# Design review: an antibody Fv against a Paraburkholderia antitoxin

The target is a type II toxin-antitoxin system prevent-host-death family antitoxin from Paraburkholderia.

Target sequence: MKKHSMFSVAQLKAHAEALVDAVDGSREAVVITQHGTAKAVLQGVGSFLMLQQAVNLLERLAIQHGEVLKGARDEIDAVLNHLRQGAR

Starting design, an antibody Fv: VH: QVQLVESGGGVVQPGRSLRLSCAASGFTFSKHVMHWVRQAPGKGLEWVALITGKLKNAYYADSVKGRFTISRDNSKNTVYLQVNTLRAEDTALYYCARTRPIPLGESPLFIDYWGQGTLVTVSS VL: QSVLTQPPSVSAAPGQMVTISCSGSSSNILYLSASWYQHLPGTAPKLLIYDNDKRPSGIPDRFSGSKSGTSVTLGITGLQTGDEADYYCGTDDDDKPSLVFGGGTKLTVL

Co-folded model of the target and the binder:
């Protein structure tokens, strides 16, 4: 995992334009600190939107996997019930 | 080649004003924070002021706040320091300086290039 | 208000080693990186060390930097008469947009 650049709030105040330009179109983000504590992340809008799309895709795949597993279980239960009934 | 050339210094009486200039070349001027730093005779370096790139927000040392004004003209690649209500303690060599461009992956902001300075002498 | 404290002077013979300290606080050195500047007589100051311990291109490796807590240290080995200069540490302020410099250290090579 890549270590992100860290800038204090005071540094952000002095360098906001340059930091915004640096993250714009970049895959990298910067971490904003205050007294050594990470408080916020500055990232490009493209990187943010791509992350949102990835989360949306993962959620759709999770739902789809859940439906497949349920369907297989229901089918097994149906076969077992059929066999029990046919025992004459 | 990066160049910073200061001008506008001189000998003035207390209470008077000067306008210092710093002509920049060799880099994308509007993207850099610019500083003025001064050195009084026999003393160390003292930060005076900074101005941000395109938004031109200015910040000052307490010793000069209210008396000095930093400004910039990005079309002329020039930063200015208006020094008003001059006092004997303002006598110094005034340097123009730039902050290094910000490379992602490195955290520090520091001065990477200094001019040669312009001398202001406040004498009665 | 940020203050960086340096010894006013240090000296050593050619070929020897010297260190220059710079003491700061939680408003600067503790959380922020520092730089060192060399100021040779009659010239503009020059960046010597950035990000506590890194050398820009063209600075020989006999110059080194380190950080411990609220202090940074410049080390110079193999001293040469041309190293005679004033040395300043510098850093940002954690609380407001500004720079702060140490008072400077005069290095004399005897």
């Amino acid at each position: 995992m890549k270590k992100h650049s860290m800038f204090s709030v005071a540094q952000l105040k002095a360098h906001a334009e340059a930091l915004v330009d640096a993250v714009d179109g970049s895959r990298e983000a910067v971490v904003i600190t205050q007294h050594g504590t990470a408080k916020a992340v500055l990232q490009g809008v493209g990187s943010f939107l791509m992350l949102q799309q990835a989360v949306n895709l993962l959620e759709r795949l999770a739902i789809q996997h859940g439906e497949v597993l349920k369907g297989a279980r229901d089918e097994i239960d149906a076969v077992l019930n059929h066999l029990r009934q046919g025992a004459r | 080649q990066v160049q910073l050339v200061e001008s506008g210094g001189g000998v003035v009486q207390p209470g008077r004003s000067l306008r210092l200039s710093c002509a920049a070349s060799g880099f994308t001027f509007s993207k850099h924070v610019m500083h003025w730093v001064r050195q009084a005779p026999g003393k160390g370096l003292e930060w005076v002021a900074l101005i941000t790139g395109k938004l031109k927000n200015a910040y000052y040392a307490d010793s000069v706040k209210g008396r000095f004004t930093i400004s910039r003209d990005n079309s002329k690649n020039t930063v200015y320091l208006q020094v008003n209500t001059l006092r004997a303690e303002d006598t110094a060599l005034y340097y123009c300086a730039r902050t290094r461009p910000i490379p992602l992956g490195e955290s520090p902001l520091f001065i990477d290039y200094w001019g040669q300075g312009t001398l202001v002498t406040v004498s009665s | 208000q940020s203050v960086l404290t340096q010894p006013p002077s240090v000296s050593a013979a050619p070929g020897q080693m010297v260190t220059i300290s710079c003491s700061g606080s939680s408003s600067n050195i503790l959380y922020l990186s520092a730089s060192w500047y060399q100021h040779l007589p009659g010239t503009a100051p020059k960046l010597l060390i950035y990000d506590n311990d890194k050398r820009p291109s063209g600075i020989p490796d006999r110059f080194s930097g380190s950080k411990s807590g609220t202090s940074v240290t410049l080390g110079i080995t193999g001293l040469q008469t041309g190293d005679e200069a004033d040395y300043y540490c510098g850093t940002d302020d954690d609380d407001k947009p500004s720079l702060v410099f140490g008072g400077g250290t005069k290095l004399t090579v005897l």

No laboratory measurements stand behind this review; the structures and the effects on binding are all computational predictions. Residues are numbered sequentially along each chain as shown.

## CDR-H2 and CDR-H3 over the target's His15 and Glu17

Trial 1 makes three replacements in the starting design, which is the first running best: VH Lys54→Pro/Leu55→Trp/Ile102→Phe. The result is a large predicted loss, and the starting design stays. In it, the backbones of VH Lys54 and Leu55 hydrogen-bond to target Glu17, Leu55 also rests against Glu17, and Ile102 sits against target His15, Ala18 and Leu19. With the replacements, the model cannot place these residues reliably, so their new contacts cannot be read. One inference is that the bulky aromatic side chains do not fit where smaller ones did, but the trial cannot separate the three changes.

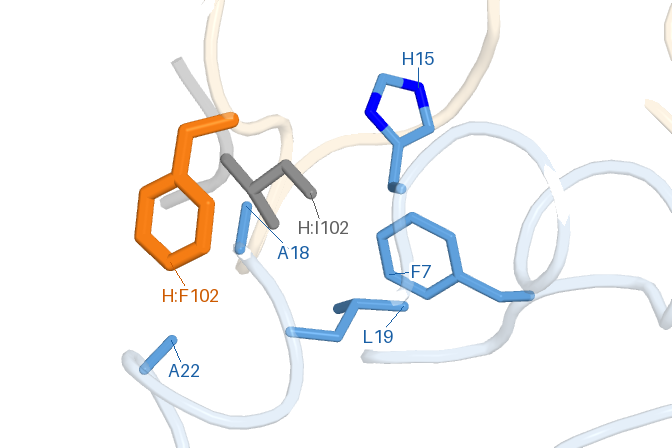
VH Ile102→Phe near target Phe7, His15, Ala18, Leu19 and Ala22, with the old side chain in gray, the new one in orange and the target in blue. Each close-up shows one of several predicted models, with close polar atoms joined by dashes; the text follows the consensus of the predictions, so the two can differ.

Trial 2 tests VH Pro103→Val/Leu109→Pro, both in CDR-H3. Predicted affinity is higher than for the running best, so both are carried forward. Residue 103 has no lasting target contact before or after. Leu109 lies against target Phe7, Gln11 and His15; Pro109 keeps Phe7 and His15 but gives up Gln11. Elsewhere, VL Asp95 gains a hydrogen bond to target His35. The smaller, stiffer proline may suit this loop, though that is only an inference, and the two replacements were not tested apart.

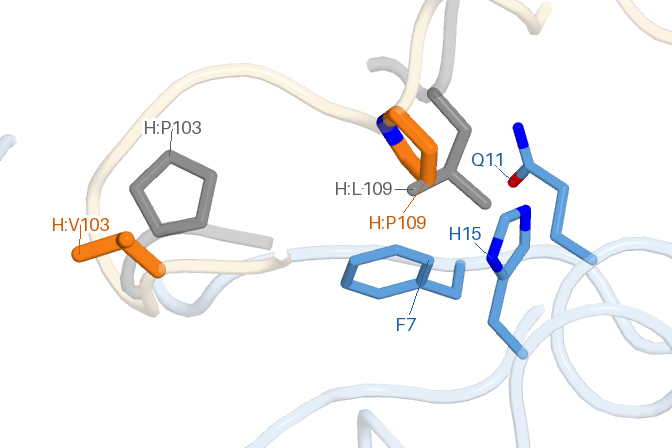
VH Leu109→Pro and Pro103→Val beside target Phe7, Gln11 and His15.

## The light-chain loops near His35 and Lys13

Trial 3 moves to the light chain with VL Tyr31→Arg/Asp95→Ala/Pro97→Lys. The combination is predicted to be strongly damaging, and none of it is kept. In the running best, Tyr31 covers target His35 and Gly36, Asp95 hydrogen-bonds to His35, and Pro97 sits against target Lys13. None of the three new residues is placed with confidence. A likely contributor is charge: the set adds two positive side chains and removes a negative one, and Lys97 would arrive close to the positive Lys13 of the target.

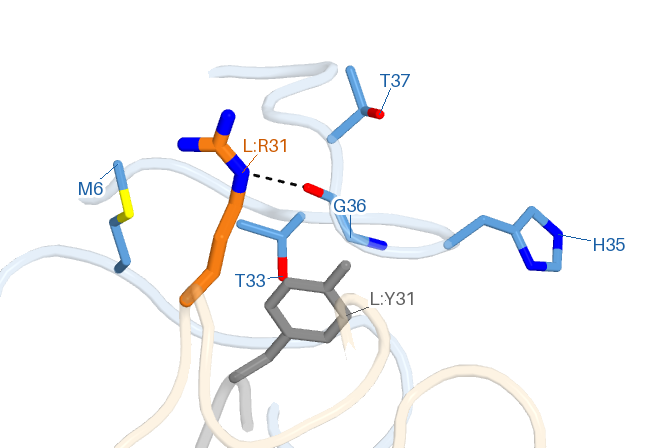
VL Tyr31→Arg near target Met6, Thr33, His35, Gly36 and Thr37.

## CDR-H2 along Glu17, and VL residue 32

Trial 4 combines VH Leu55→Gly/Lys56→Gly with VL Leu32→Asn. This set is expected to enhance affinity, and all three replacements join the running best. VH Leu55 had both a backbone hydrogen bond and side-chain packing at target Glu17; Gly55 makes only light contact there. Gly56, in turn, gains a backbone hydrogen bond to Glu17, where Lys56 had no steady partner. VL residue 32 stays at the margin of target Ser8 and Gln11. Around them, VH Thr52 trades its packing against target Ala14 for a hydrogen bond to Glu17, VH Leu50 takes up the Ala14 contact, and VH Lys54 forms a salt bridge with target Asp21. Perhaps the small glycines let the loop settle closer to the acidic residues, but no single change can be credited.

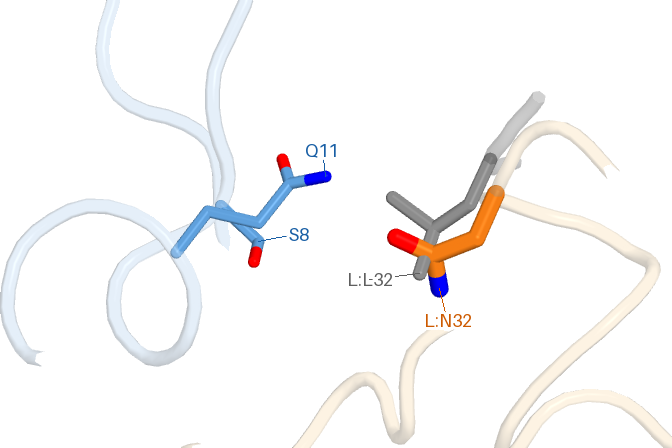
VL Leu32→Asn beside target Ser8 and Gln11.

Trial 5 puts back three earlier residues at once: VH Gly55→Leu/Gly56→Lys/Pro109→Leu. A predicted loss follows, and the running best keeps its two glycines and its proline. Leu55 recovers its backbone hydrogen bond and its packing at target Glu17, while Lys56 makes only marginal contact. Leu109 covers target Phe7 and His15, just as Pro109 did, and VH Thr99 now reaches His15. Against this, VH Gly53 loses its backbone hydrogen bond to Glu17, and VH Lys54 loses both its packing on Glu17 and its salt bridge with target Asp21. The lost charge pairing is a plausible reason for the result.

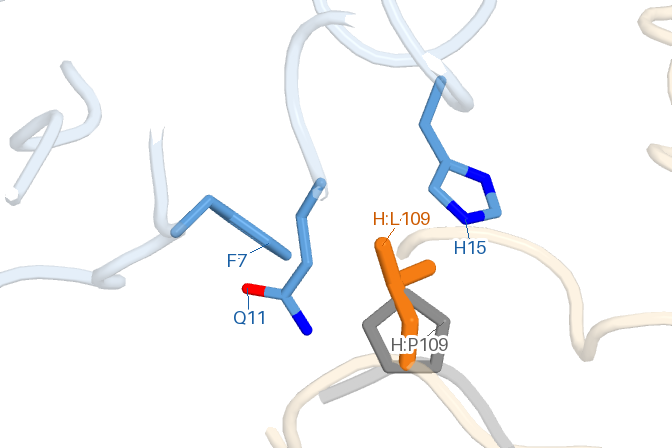
VH Pro109→Leu against target Phe7, Gln11 and His15.

Trial 6 is a single replacement, VL Asn32→Gly. Predicted affinity is lower, and Asn32 is retained. Asn32 touches target Ser8 and Gln11 only lightly, and Gly32 loses even that. A reasonable inference is that glycine has no polar side chain to offer these two polar residues. Three hydrogen bonds to target Glu17 also vanish, from VH Thr52 and from the backbones of VH Gly53 and Gly56. The local contacts do not explain those more distant losses.

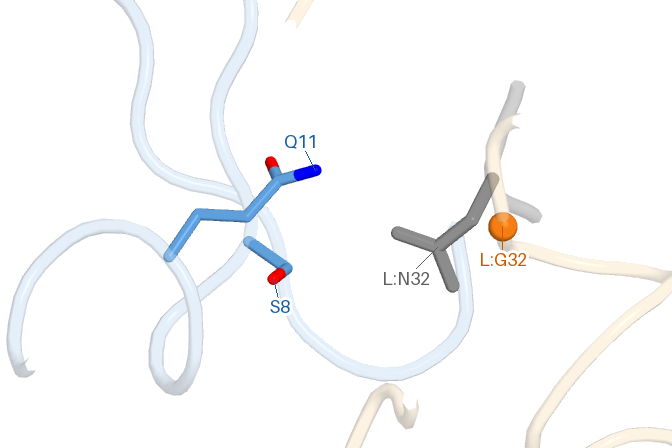
VL Asn32→Gly at target Ser8 and Gln11.

## Across the centre of the interface

Trial 7 spans both chains: VH Val33→Pro/Thr52→Ser and VL Asp92→Gly. Together they are expected to reduce affinity by a large margin, so the running best is unchanged. Pro33 still rests on target His15, as Val33 did. Ser52 loses both the hydrogen bond and the packing that Thr52 has with target Glu17, and is left with a faint contact at Ala14. Gly92 loses the hydrogen bond and packing of Asp92 at target Gln11. VH Tyr59 gains a side-chain hydrogen bond to the backbone of target Lys13, but VH Gly53's backbone bond to Glu17 and VL Tyr31's side-chain bond to the backbone of His35 both disappear. The loss of polar partners probably matters, though its parts cannot be weighed separately.

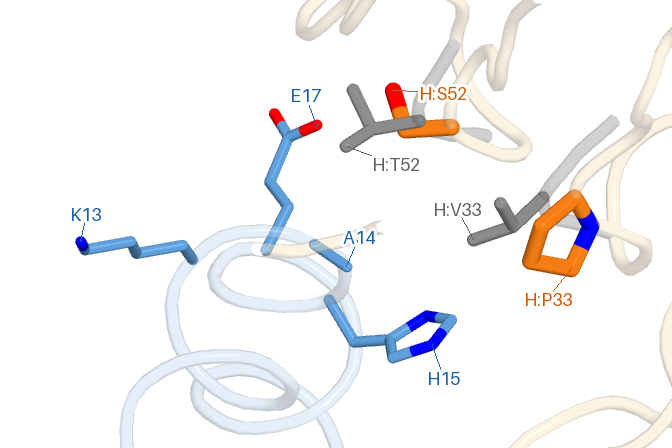
VH Thr52→Ser and Val33→Pro near target Lys13, Ala14, His15 and Glu17.

Trial 8 pairs VH Gly53→Phe/Tyr59→Phe. The pair brings a large predicted loss and is set aside. Phe53 keeps the backbone hydrogen bond to target Glu17 and adds packing on Glu17 and Ala18, while Phe59 stays against target Lys13 as Tyr59 did. There are other gains: VH Thr99 meets His15, VH Leu104 meets Phe7, and VL Asn32 hydrogen-bonds to Ser8. On the light chain, however, Tyr31 loses its hydrogen bond to the His35 backbone, Asp92 its packing on Gln11, and Pro97 its packing on Lys13. The bulk of Phe53 may push the binder into a less favourable position.

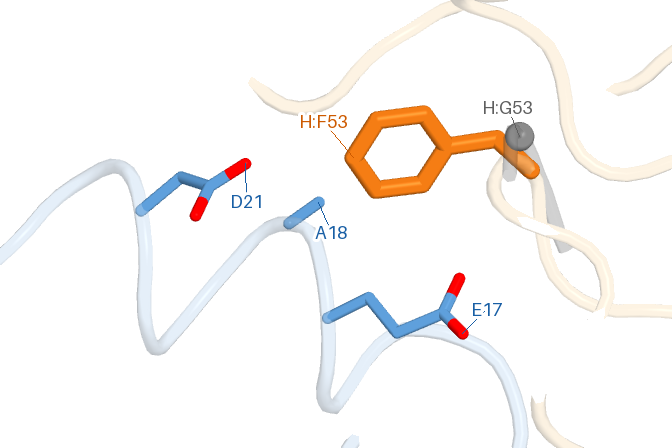
VH Gly53→Phe beside target Glu17, Ala18 and Asp21.

Trial 9 changes one residue, VL Pro97→Leu. It is predicted to be severely damaging, and Pro97 remains. Nothing looks poor at the site itself: Pro97 covers target Lys13 and Ala14, while Leu97 covers Val9 and Lys13 and adds a backbone hydrogen bond to Lys13. VH Thr99 also gains contact with His15, VH Leu104 with Phe7, and VL Asp92 with Ala10. The costs lie elsewhere, in the backbone bond from VH Gly53 to Glu17, the bond from VL Tyr31 to the backbone of His35, and the packing of VL Asp92 on Gln11. Leucine is larger and more flexible than proline, which may be enough to unsettle the arrangement.

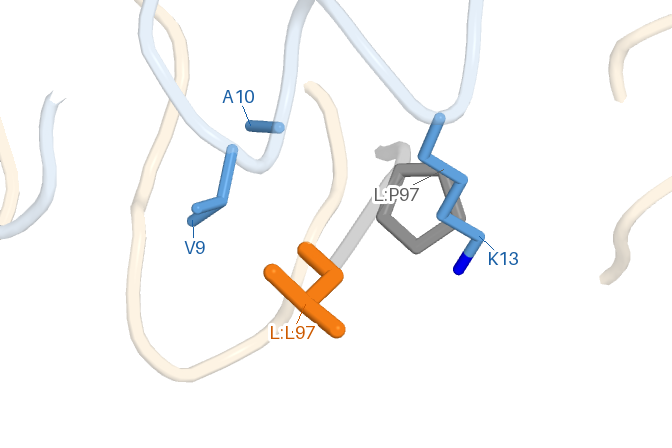
VL Pro97→Leu near target Val9, Ala10 and Lys13, with the old binder laid onto the new pose.

Trial 10 is VH Gly53→Asp on its own. It yields a predicted gain, and Asp53 enters the running best. The contacts do not explain why. Gly53 had a backbone hydrogen bond to target Glu17; Asp53 loses it and instead sits near Glu17 and Asp21, two residues of its own negative charge, which ought to be unfavourable. It does pack against target Ala18. VL Asp94 meanwhile loses its packing on His35. The credit belongs to this replacement, but the reason stays open.

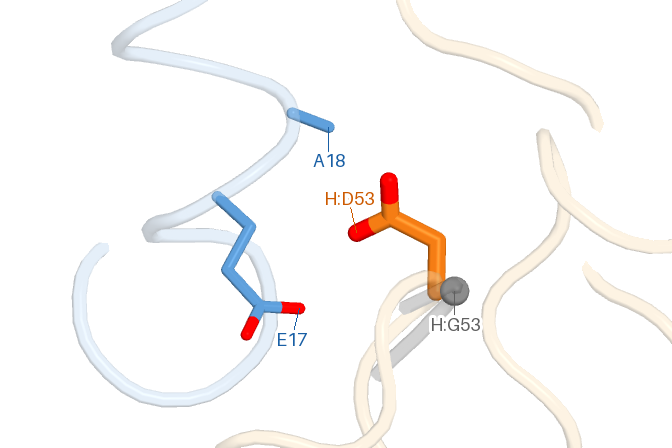
VH Gly53→Asp beside target Glu17 and Ala18.

Trial 11 joins VH Tyr59→Leu/Thr99→Asn. Predicted affinity falls, and neither is adopted. Leu59 still rests on target Lys13, and Asn99 forms a hydrogen bond and firm packing with target His15, where Thr99 had only a slight touch. VH Thr52 also packs on Glu17, the backbone of VH Gly55 bonds to Glu17, and VH Leu104 reaches Phe7. The losses are Leu104's contact with Val23, VL Asp92's packing on Gln11 and VL Pro97's packing on Lys13. Leucine lacks tyrosine's aromatic ring and hydroxyl, which may matter beside the positively charged Lys13.

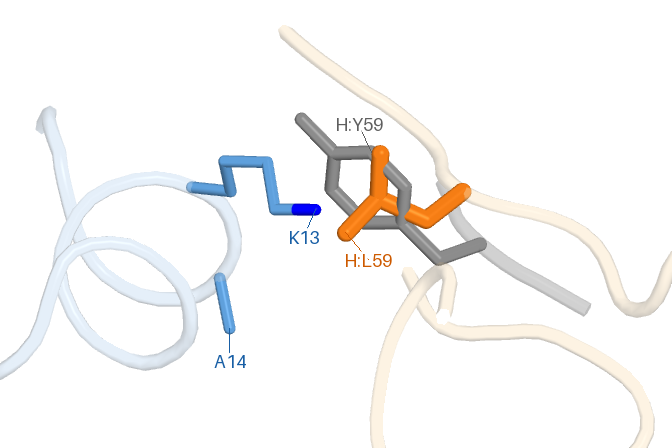
VH Tyr59→Leu near target Lys13 and Ala14.

Trial 12 restores two earlier residues, VH Asp53→Gly/Pro109→Leu. The change is predicted to be damaging, so Asp53 and Pro109 stay. Gly53 has no steady target contact this time. Leu109 covers target Phe7, Gln11 and His15, one residue more than Pro109. VH Thr99 gains His15 and VL Asp94 gains packing on His35, while two hydrogen bonds to target Glu17 go, from VH Thr52 and from the backbone of VH Gly56, together with VH Ile102's contact with Phe7. The lost polar contacts at Glu17 may outweigh the added leucine packing.

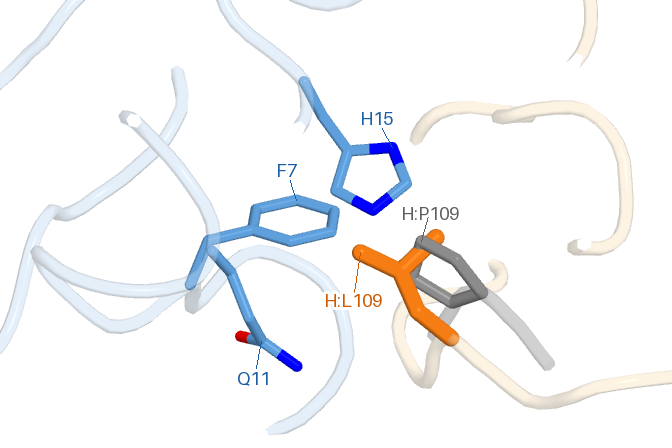
VH Pro109→Leu with target Phe7, Gln11 and His15.

## Single positions on either side of the site

Trial 13 replaces one residue in CDR-H1, VH Val33→Phe. It carries a large predicted loss and is not kept. Val33 sits against target His15; the model gives no dependable position for Phe33. Phenylalanine is much larger than valine, so a shortage of space is the simplest inference.

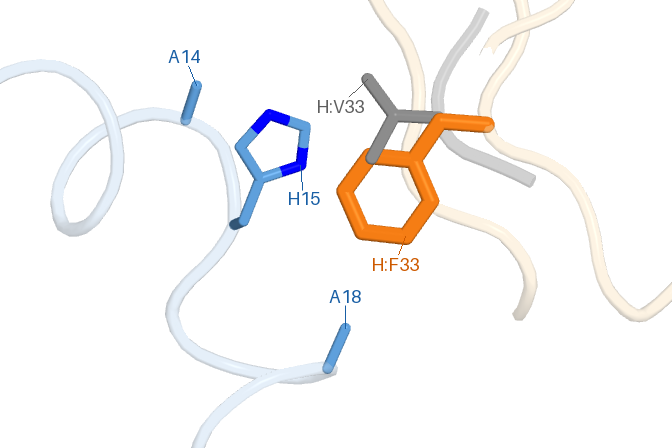
VH Val33→Phe near target Ala14, His15 and Ala18.

Trial 14 replaces VL Asp94→Leu. This is expected to reduce affinity, and Asp94 stays. The side chain of Asp94 hydrogen-bonds to the backbone of target His35, whereas Leu94 only packs against His35. Leucine cannot make that polar contact, which probably accounts for at least part of the loss.

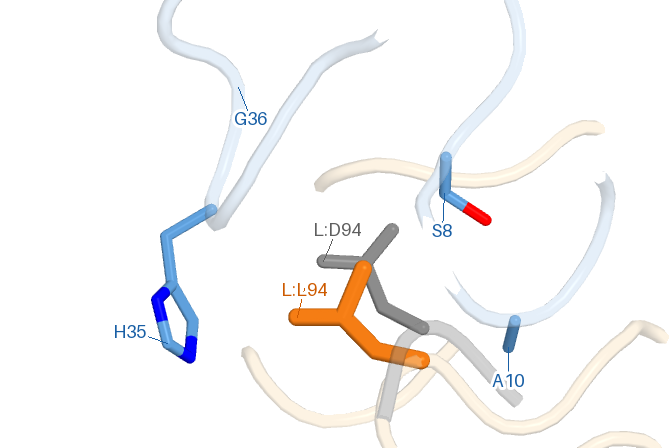
VL Asp94→Leu near target Ser8, Ala10, His35 and Gly36.

Trial 15 returns to the light chain's residue 32 with VL Asn32→Tyr. The prediction is again a loss, and Asn32 holds its place. Tyr32 makes fuller contact with target Ser8 and Gln11 than Asn32 does. Nearby, VL Asp94 exchanges its hydrogen bond to the His35 backbone for one to the His35 side chain, and VL Asp95 loses its own bond to His35. The larger ring may disturb these neighbours.

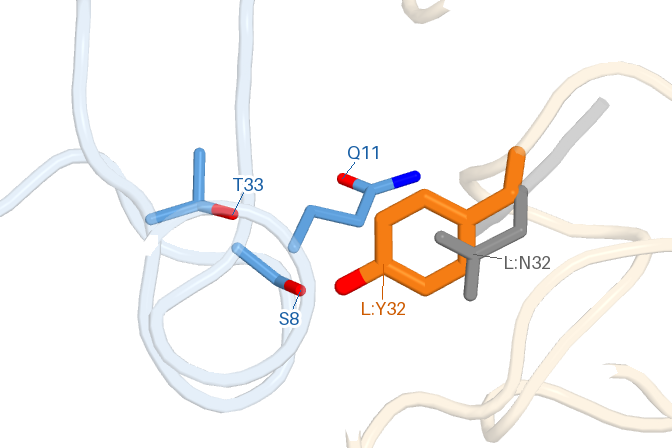
VL Asn32→Tyr near target Ser8, Gln11 and Thr33.

## CDR-H2 and CDR-H3 revisited

Trial 16 makes VH Leu50→Tyr/Gly56→Arg. The pair is predicted to be highly damaging and goes no further. Tyr50 still sits against target Ala14, and Arg56 gains packing and a salt bridge with target Glu17 in place of Gly56's backbone hydrogen bond. VL Asp94 also packs on His35, and VH Asp53 is no longer close to the like-charged Asp21. Yet VH Thr52 loses its hydrogen bond to Glu17, and VH Lys54 its backbone bond to the same residue. Two much larger side chains may be more than the loop can absorb, even with a favourable charge pairing.

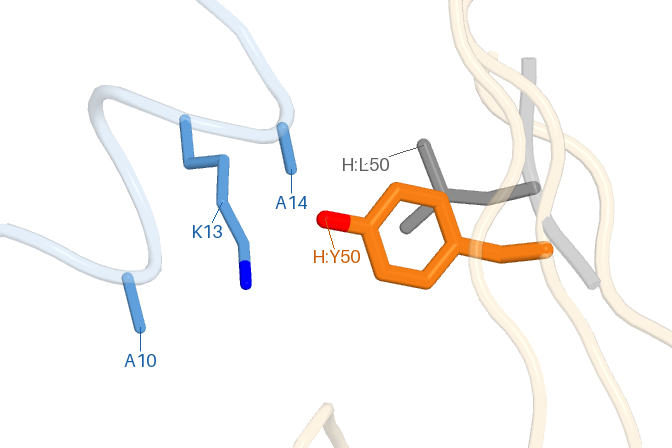
VH Leu50→Tyr near target Ala10, Lys13 and Ala14.

Trial 17 combines VH Thr52→Val/Ile102→His with VL Asn32→Arg. Predicted affinity is much lower, and the running best stands. There, Thr52 hydrogen-bonds to target Glu17, Ile102 covers target Phe7, His15 and Leu19, and Asn32 lightly meets Ser8 and Gln11. None of the replacements has a reliable modelled position. Polarity offers one inference: valine cannot hydrogen-bond to Glu17 through its side chain, and histidine is a more polar partner for Phe7 and Leu19.

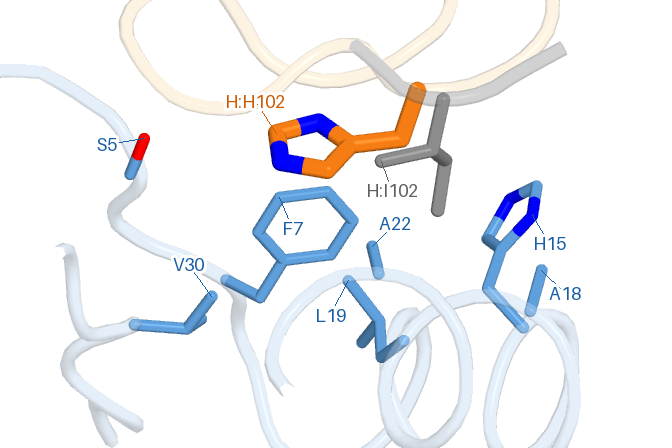
VH Ile102→His near target Ser5, Phe7, His15, Ala18, Leu19, Ala22 and Val30.

Trial 18 tries VH Val33→Leu/Asn57→Arg/Leu104→Lys. A large predicted loss results, and all three are rejected. Leu33 touches target Ala14 as well as His15, while Arg57 loses the slight contact Asn57 had with Glu17. Leu104 covers target Ala22, Val23, Glu28 and Val30; Lys104 only grazes Ser26 and Glu28. VH Pro108 gains Gln11, but VH Leu50 leaves Ala14, VH Thr52 loses its hydrogen bond to Glu17, and VH Asp53 moves away from the like-charged Asp21. A charged lysine is probably a poor match for the nonpolar patch that Leu104 fills.

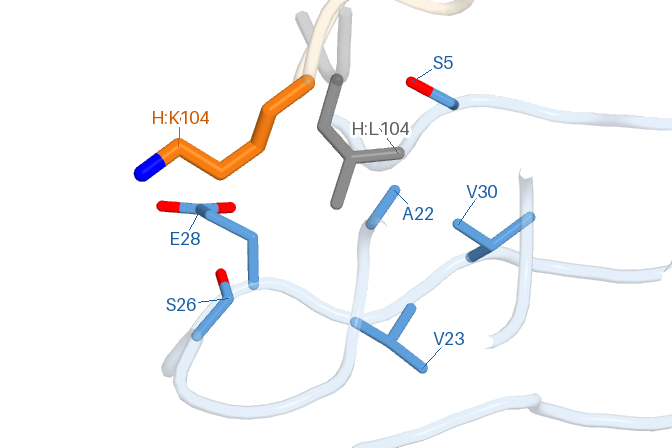
VH Leu104→Lys near target Ser5, Ala22, Val23, Ser26, Glu28 and Val30.

## The overall best design

The best design is the one reached in trial 10. It carries VH Gly53→Asp/Leu55→Gly/Lys56→Gly/Pro103→Val/Leu109→Pro and VL Leu32→Asn. Its predicted gain over the starting design is large, while confidence in its modelled interface is moderate.

Overall best design: VH: QVQLVESGGGVVQPGRSLRLSCAASGFTFSKHVMHWVRQAPGKGLEWVALITDKGGNAYYADSVKGRFTISRDNSKNTVYLQVNTLRAEDTALYYCARTRPIVLGESPPFIDYWGQGTLVTVSS VL: QSVLTQPPSVSAAPGQMVTISCSGSSSNILYNSASWYQHLPGTAPKLLIYDNDKRPSGIPDRFSGSKSGTSVTLGITGLQTGDEADYYCGTDDDDKPSLVFGGGTKLTVL

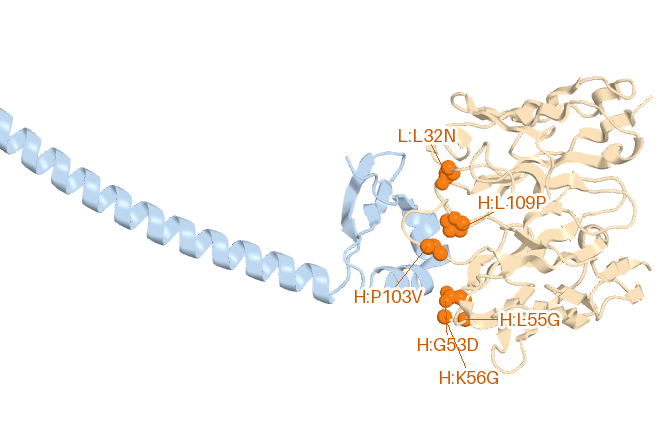
The whole final complex, with the target in pale blue, the binder in pale orange and the side chains that differ from the start as orange spheres.

## What this target wants from a binder

The predictions favor a compact, nonpolar heavy-chain core. VH Val33 belongs against target His15: phenylalanine fails there alone, and proline and leucine fail in company. VH Leu50 at Ala14, Ile102 at Phe7, His15 and Leu19, and Leu104 at Ala22, Val23 and Val30 are best left as medium-sized aliphatic residues, though their replacements were tested only in combinations. Pro109 is favored over leucine on similarly joint evidence.

Along target Glu17 and Asp21, the predictions favor a slim CDR-H2 with polar contacts: Thr52 for its hydrogen bond, Lys54 for its salt bridge with Asp21, and glycine at 55 and 56. An added salt bridge from Arg56 did not rescue its trial. Asp53 is supported by a single-replacement gain, despite its awkward charge. Tyr59 at Lys13 is worth keeping, with less certainty.

On the light chain, the clearest evidence supports Asn32, Asp94 and Pro97, since each lost predicted affinity when replaced alone. Tyr31, Asp92 and Asp95 supply contacts at His35, Gly36 and Gln11, and are sensibly preserved, although they were changed only alongside others. What to avoid is extra bulk in the tight positions, positive charge near Lys13, and the loss of polar groups facing Gln11 and His35. A new contact is not enough by itself: several replacements gained one and were still predicted to bind less well.